# Minibinder replacements against a Bacillota DUF402 protein

The target was a DUF402 domain-containing protein from Bacillota.

Target sequence: MNEIKLYRKRFIPNETIFLKDDIILHRDEDVIITKWFVFRPKEDFDHGISCYYIKQGFKVSKFLNEKNELVYYYCDIIDTEYKKEQNSYIFSDLLADVIIYENGFVKVVDLAELADCLESGIISEKIVKDALRRLDSLLQIIYTNGFTKLSRLLEIEE

Starting binder: SEEERERRKAIYLLRLIRSLGKGLRMGEISEESLERYVEALRELRKAKLTPEQIEEVREVVEELAEEYPDGLIREVLELAREVIRQ

Modelled complex:
């Protein structure tokens, strides 16, 4: 049976990139867990572990430095398409992000990008609505002390 | 309209450069991604920009050029400089 293939799709720039170097640690119908290394490391970041919550529409990533120390958690709002014939997952970045710092501070990042991309015509109203609803769902989990259940899956060793 | 199309290009250009900066700082920009930035910037070479838009883009480009002084990143940033020189 062929290994699954993972792709990242972005709207700015318009791209779909094969994640050829991502290491798949776990896969089931609910989640995909990967390990990855940064391109052109700078200062703080060396590698990370990501959990794609396929049905919930977000990805939670643990960013680590060279010493395996936590830099922060980074959450992306995504849409996932599974193409059975190609055994491939396409994760579309829906432009809304949340950072969770080690001290517990939560930051929603750059919602203006979502508005500007709608205004420029490169994303649809449907994408904006999906992004906002999934962002709200993620924030409800974070604010009700549920984030540990999401981040626990990121403690998997390779 | 022509004015509306040019306005959308200007918004897109600023967001494209900010997207590059964010991705570089997060270590998410591969060589393949850089090629997509090059393609996108080439499509924007004829964009008509206001002086304020030019200054916004220039500021981000020059900050990134200082942080990432060599290699393929420098080539992409020089293309961005060409786009705003018009």
């Amino acid at each position: 049976m062929n290994e699954i293939k993972l792709y990242r799709k972005r709207f700015i720039p318009n791209e779909t990139i094969f994640l050829k170097d991502d290491i798949i640690l776990h896969r089931d119908e609910d989640v995909i867990i990967t390990k990855w290394f940064v391109f052109r490391p700078k200062e703080d970041f060396d590698h990370g572990i990501s959990c794609y919550y396929i049905k919930q529409g977000f990805k939670v990533s643990k960013f680590l430095n060279e010493k395996n120390e936590l830099v922060y958690y980074y959450c992306d709002i995504i849409d996932t398409e599974y193409k059975k014939e190609q055994n491939s997952y396409i994760f579309s970045d829906l432009l809304a992000d949340v950072i969770i710092y080690e001290n517990g501070f939560v930051k929603v990042v750059d919602l203006a990008e979502l508005a500007d991309c709608l205004e420029s015509g490169i994303i649809s109203e449907k994408i904006v609505k999906d992004a906002l609803r999934r962002l709200d769902s993620l924030l409800q989990i974070i604010y009700t002390n549920g984030f540990t259940k999401l981040s626990r899956l990121l403690e998997i060793e390779e | 309209s022509e004015e509306e199309r040019e306005r959308r290009k200007a918004i897109y250009l600023l967001r494209l450069i900010r997207s590059l900066g964010k991705g570089l700082r997060m270590g998410e920009i591969s060589e393949e991604s850089l090629e997509r930035y090059v393609e996108a910037l080439r499509e924007l070479r004829k964009a008509k920009l206001t002086p304020e838009q030019i200054e916004e883009v220039r500021e981000v480009v020059e900050e990134l050029a200082e942080e990432y002084p060599d290699g393929l990143i420098r080539e992409v940033l020089e293309l961005a400089r060409e786009v705003i020189r018009q």

All structures and binding effects described here were predicted by computation, and none was measured.

## 1. p.Met26Leu

The binder replacement p.Met26Leu was predicted to impair binding severely relative to the starting design, the first incumbent. Both side chains lay against target Phe63 and Tyr74, but farther up helix 1, binder Arg7 and Ile11 lost some packing. Branched leucine may have fitted these rings less easily than flexible methionine.

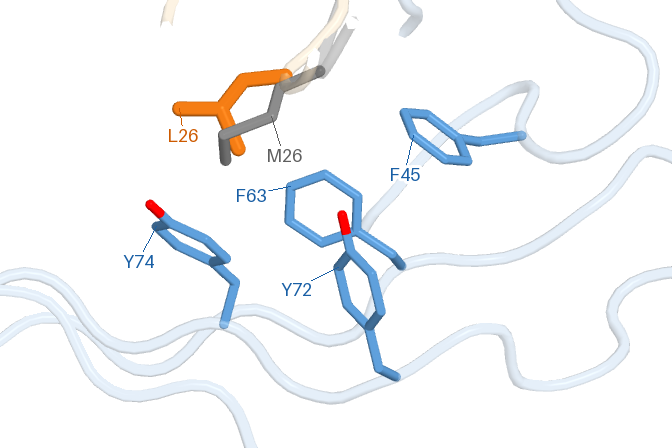
Binder p.Met26Leu (old side chain gray, new orange) with target Phe63 and Tyr74 (blue). Throughout, dashed lines are the polar contacts of just the one model drawn; a bond that most other predictions lack is treated as absent in the text.

## 2. p.Tyr68Trp

With p.Tyr68Trp, the design was expected to be a much weaker binder. This loop position still rested on target Lys42, and binder Glu28 gained a salt bridge to target Arg10, so the contacts did not explain the decline.

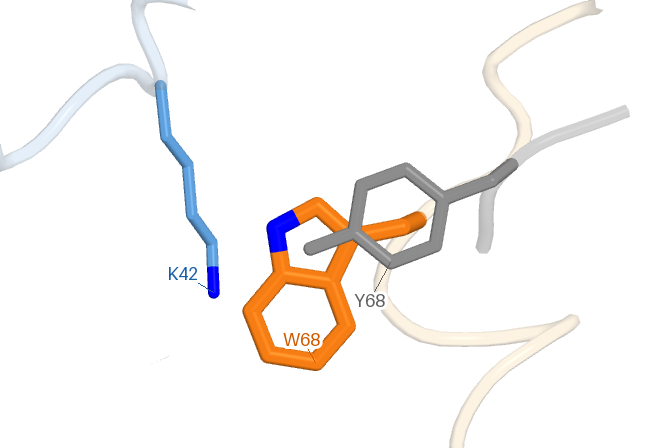
Binder p.Tyr68Trp beside target Lys42.

## 3. p.Ile11Phe

The p.Ile11Phe design was inferior by the score. In helix 1, phenylalanine kept target Asp116 and Ser120 as partners but traded Glu119 for Ile122. Binder Arg7 lost its salt bridge and Arg8 its packing, suggesting that the ring displaced its neighbours.

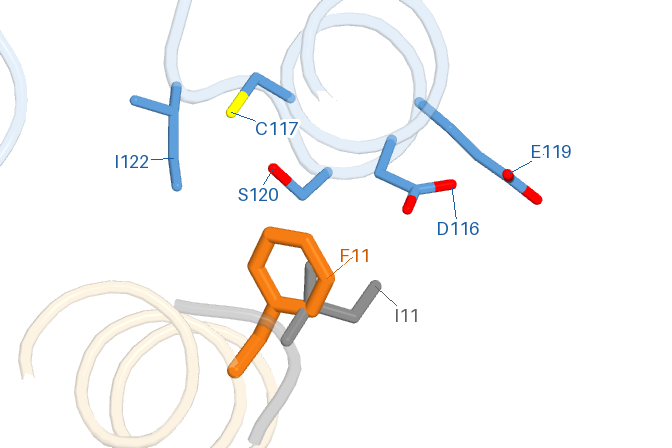
Binder p.Ile11Phe with target Asp116, Glu119, Ser120 and Ile122.

## 4. p.Glu31Phe

The design carrying p.Glu31Phe was predicted to bind worse. Both residues met target Phe39 from helix 2, so the ring added no partner. The contacts left the penalty unexplained.

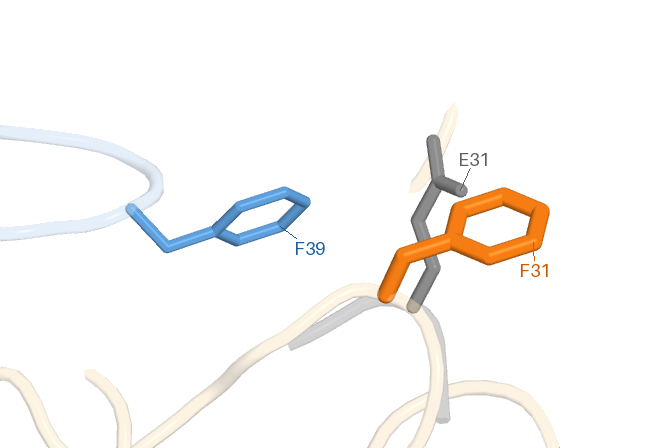
Binder p.Glu31Phe beside target Phe39.

## 5. p.Tyr12His + p.Glu28Asn

Together, p.Tyr12His + p.Glu28Asn were predicted to impair binding greatly. Histidine in helix 1 still touched target Ile12 and Ile122, though it is less hydrophobic than tyrosine. Binder loop residue 28 lost its backbone hydrogen bond to target Arg8. Either replacement could have been responsible.

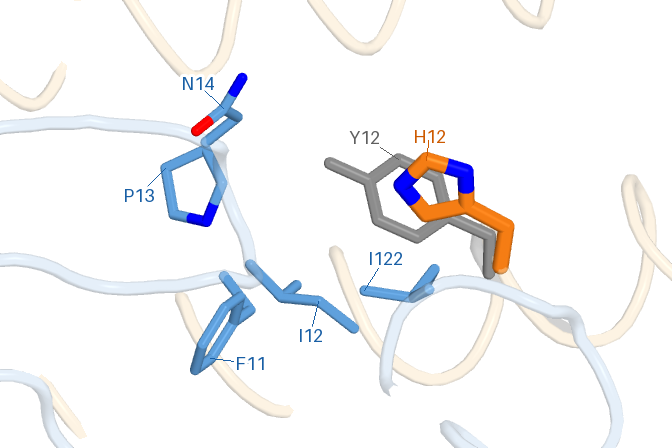
Binder p.Tyr12His with target Ile12 and Ile122.

## 6. p.Glu32Met + p.Glu67Lys

The p.Glu32Met + p.Glu67Lys design was far inferior by the score. The glutamates, in helices 2 and 3, had touched target Ile17 and Lys42 respectively, and neither successor held a consistent contact. Repulsion between the lysines was plausible but was not tested alone.

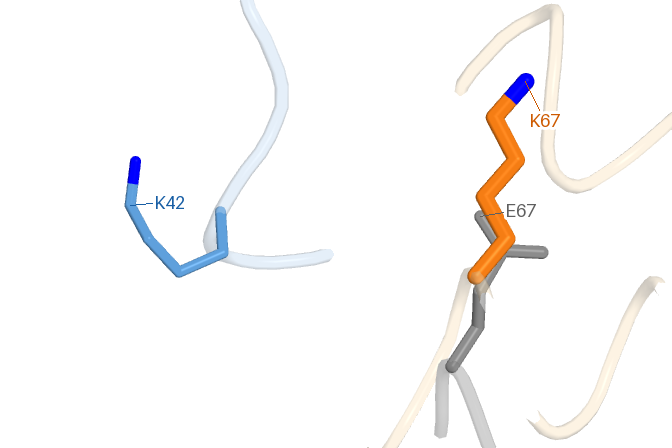
Binder p.Glu67Lys with target Lys42.

## 7. p.Arg8Asn

Predicted binding was essentially unchanged by p.Arg8Asn, and the incumbent stayed. Asparagine in helix 1 preserved the packing against target Ser120 and added a hydrogen bond to its backbone. Arginine's charge and length therefore seemed dispensable.

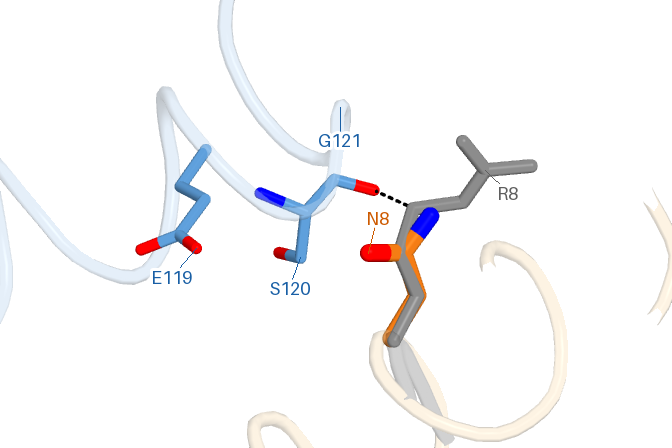
Binder p.Arg8Asn near target Glu119, Ser120 and Gly121.

## 8. p.Ala40Trp

Introducing p.Ala40Trp gave a design expected to be a far weaker binder. Tryptophan in helix 2 settled against target Pro13, which alanine had only grazed. However, binder Arg7 and Ile11 lost packing against target Glu119, and Ile11 also left target Asp116. The bulk may have levered helix 1 away.

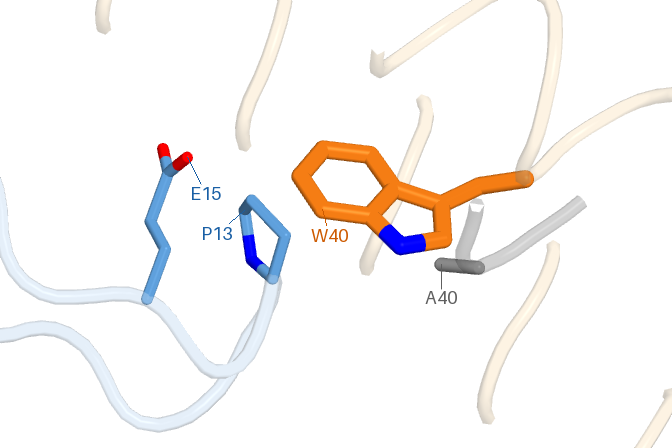
Binder p.Ala40Trp with target Pro13 and Glu15.

## 9. p.Arg15Ile + p.Tyr37Glu

With p.Arg15Ile + p.Tyr37Glu, the design was predicted to bind much worse. Binder Arg15 in helix 1 had formed salt bridges with target Asp110 and Asp116, while Tyr37 in helix 2 had covered target Pro13. The variant could not be placed reliably, leaving its contacts unknown.

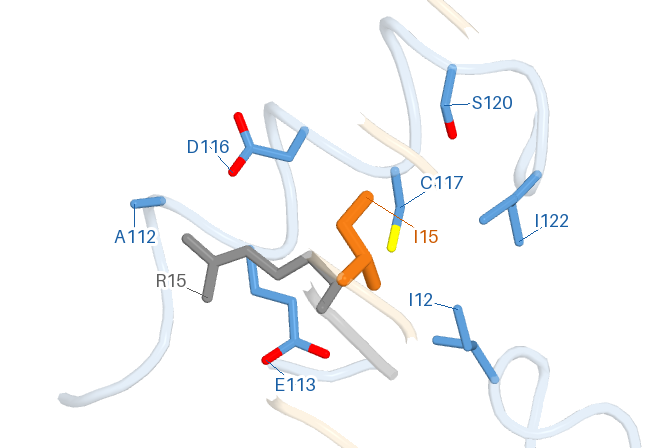
Binder p.Arg15Ile with target Ile12, Glu113 and Asp116.

## 10. p.Glu28Leu + p.Ser30Leu

The loop pair p.Glu28Leu + p.Ser30Leu was markedly inferior by the score. Previously, the backbone of binder Glu28 had bonded to target Arg8, and binder Ser30 had brushed target Phe39. The new complex was too uncertain to show how either leucine sat.

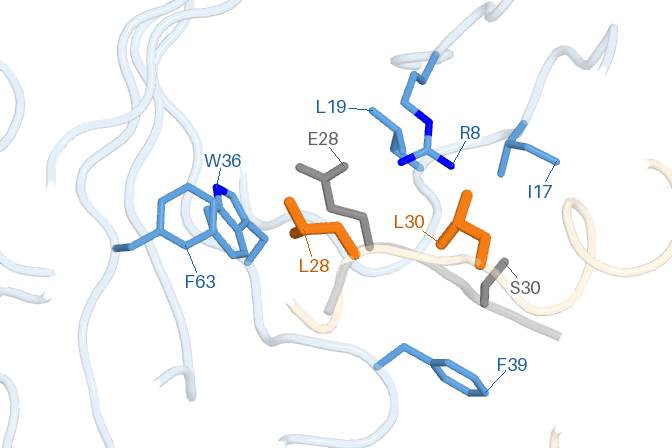
Binder p.Glu28Leu + p.Ser30Leu, overlaid on the earlier pose, with target Arg8 and Phe39.

## 11. p.Arg25Phe + p.Ile29Lys

Combining p.Arg25Phe + p.Ile29Lys was predicted to impair binding sharply. Both original residues had made only marginal contact. Phenylalanine in helix 1 now met target Phe45, Tyr72 and Tyr74, and the loop lysine met target Phe39. Hydrogen bonds from binder Lys22 to target Tyr74 and binder Gly27 to target Phe39 disappeared, perhaps outweighing the new packing.

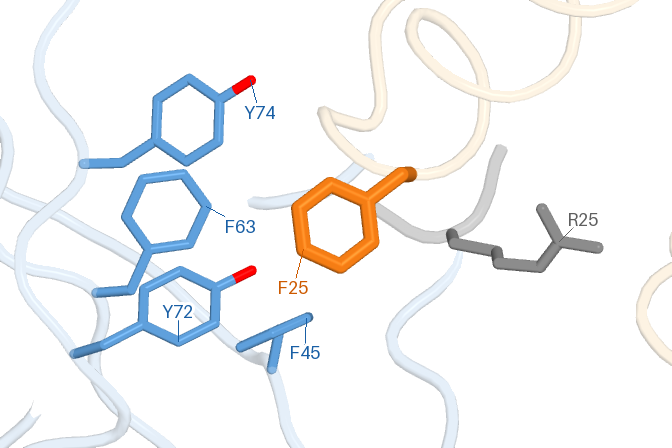
Binder p.Arg25Phe with target Phe45, Tyr72 and Tyr74.

## 12. p.Tyr37Gln

On its own, p.Tyr37Gln was expected to yield a much weaker binder. The ring that had covered target Pro13 was gone, and no dependable binding arrangement emerged. Aromatic rings stack well on proline, so losing this pairing might also have accounted for design 9.

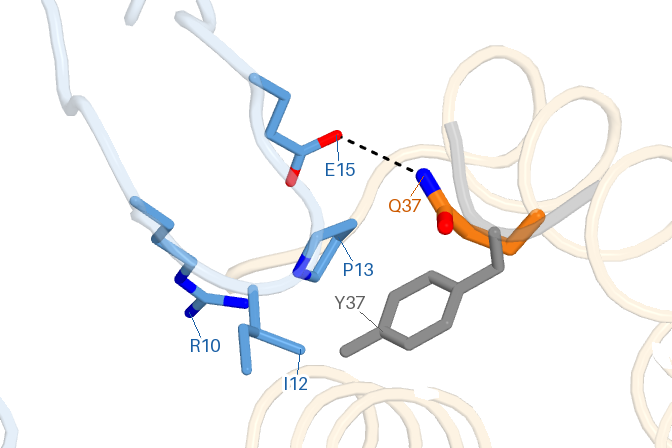
Binder p.Tyr37Gln with target Arg10, Ile12, Pro13 and Glu15.

## 13. p.Arg15Leu

The replacement p.Arg15Leu was predicted to improve binding, and this design became the incumbent. Leucine gave up the salt bridges to target Asp110 and Asp116, kept the packing against Glu113 and Asp116, and reached Ile12 and Cys117. Binder Ser19 also closed on target Ile12. Covering this nonpolar patch was apparently worth more than the charge pairs, for which water competes.

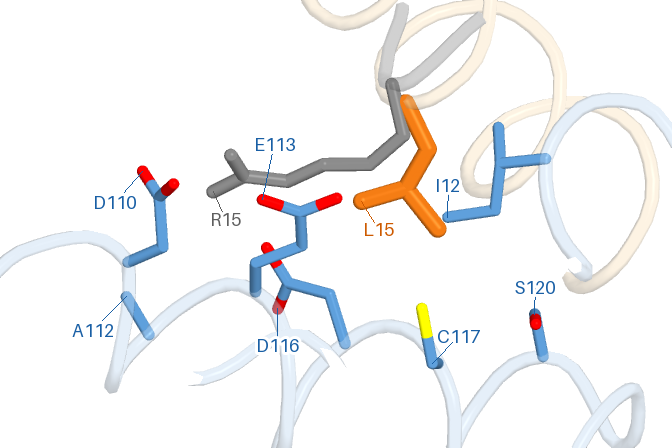
Binder p.Arg15Leu with target Ile12, Glu113, Asp116 and Cys117.

## 14. p.Ile11Arg

Added to the Leu15 incumbent, p.Ile11Arg was inferior by the score. Isoleucine had lain across target Asp116, Glu119 and Ser120, whereas arginine merely skimmed Ser120 and paired with neither acid. Binder Lys22 and Gly27 also lost hydrogen bonds. Taken with design 3, this suggested a preference for a compact aliphatic residue.

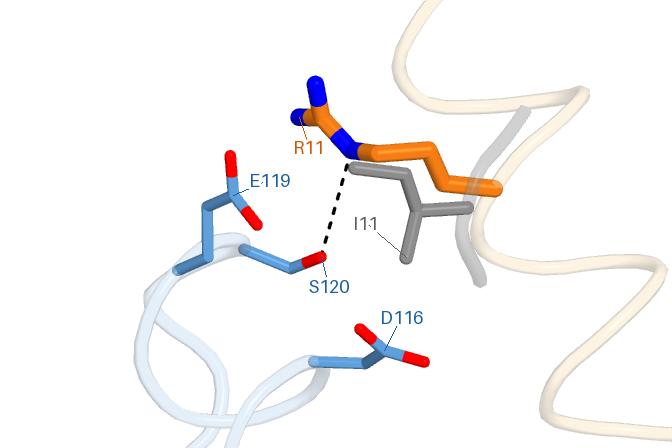
Binder p.Ile11Arg with target Asp116, Glu119 and Ser120.

## 15. p.Tyr68Glu

The p.Tyr68Glu design was predicted to bind far worse. Despite its complementary charge, glutamate did not maintain tyrosine's contact with target Lys42, and binder Ser19, Lys22 and Glu28 lost hydrogen bonds. Since tryptophan had also fared poorly, tyrosine's particular shape may have mattered.

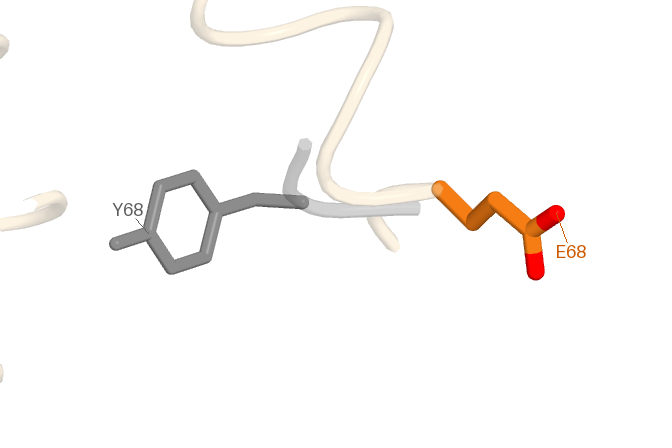
Binder p.Tyr68Glu, with the old binder overlaid on the new pose and no target residue near enough to draw.

## 16. p.Gly27Phe + p.Glu67Tyr

A much weaker binder was expected from p.Gly27Phe + p.Glu67Tyr. Tyrosine engaged target Lys42 more fully than glutamate had, but phenylalanine lost glycine's backbone hydrogen bond to target Phe39 and only grazed Val38. The binder shifted, and its Ile29 lost a backbone bond to target Arg40. The loop may have needed glycine's flexibility, although that replacement was not isolated.

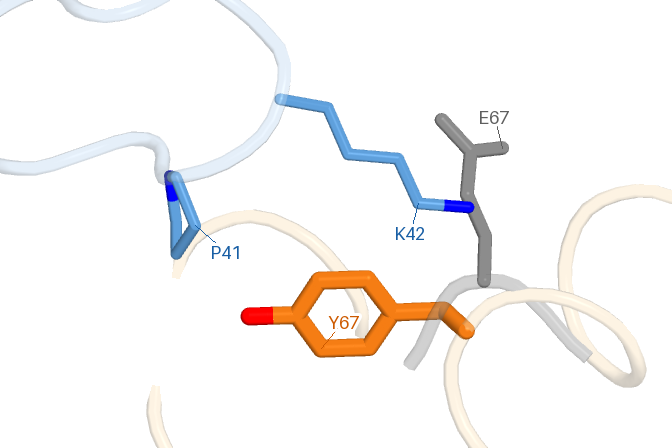
Binder p.Glu67Tyr with target Pro41 and Lys42.

## 17. p.Ile29Leu + p.Ser30Pro

The p.Ile29Leu + p.Ser30Pro design was superior by the score and became the incumbent. Leucine retained the backbone hydrogen bond to target Arg40, and proline, like serine, rested on target Phe39. Binder Ser19 and Ser33 gained hydrogen bonds to target Arg10 and Arg8, respectively. The pair may have steadied the loop, but their contributions could not be separated.

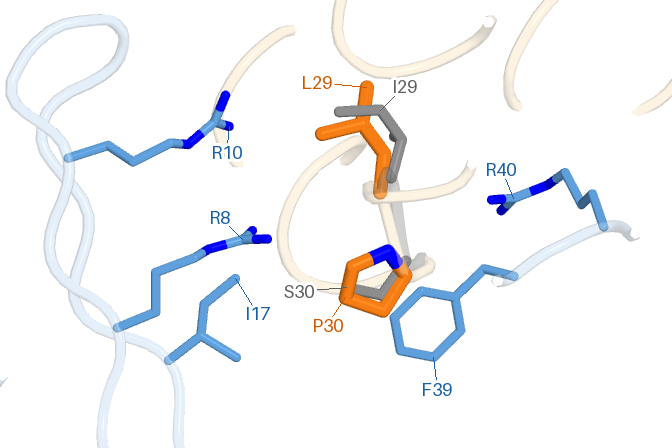
Binder p.Ile29Leu + p.Ser30Pro with target Arg8, Arg10, Phe39 and Arg40.

## 18. p.Leu29Tyr

The replacement p.Leu29Tyr was predicted to impair binding heavily and was not kept. Tyrosine lost leucine's backbone bond to target Arg40 and made only glancing contacts. Binder Glu28 gained salt bridges, but its backbone and binder Ser33 lost hydrogen bonds to target Arg8. The larger residue probably distorted the loop.

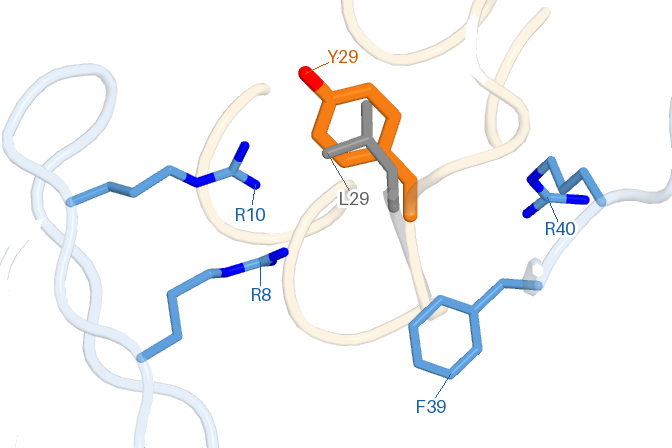
Binder p.Leu29Tyr with target Arg8, Arg10, Phe39 and Arg40.

## Final design and target preferences

Design 17 was the best overall. It carried p.Arg15Leu + p.Ile29Leu + p.Ser30Pro and was predicted to bind better than the start, with a confidently modelled interface.

Final binder: SEEERERRKAIYLLLLIRSLGKGLRMGELPEESLERYVEALRELRKAKLTPEQIEEVREVVEELAEEYPDGLIREVLELAREVIRQ

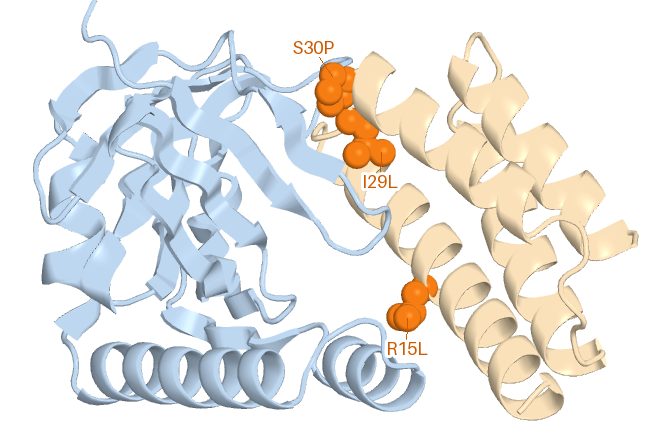
The final complex, with the target pale blue, the binder pale orange and the replaced side chains as orange spheres.

In the binder's helices, the predictions favored aliphatic Ile11 and Leu15 against the target helix around Asp116, flexible Met26 against target Phe63 and Tyr74, and aromatic Tyr37 over target Pro13. Binder Tyr12 and Leu16 helped cover target Ile12, while binder Ser19, Lys22 and Ser33 supplied polar contacts but were never varied.

In the binder's loops, they favored Tyr68 beside target Lys42 and the stretch of Gly27, Glu28, Leu29 and Pro30, whose backbone bonded to target Arg8, Phe39 and Arg40. They argued against bulky replacements at binder positions 11, 29, 31 and 40, against polar non-aromatic residues at 37 and 68, and against gaining side-chain contacts at the expense of those backbone hydrogen bonds.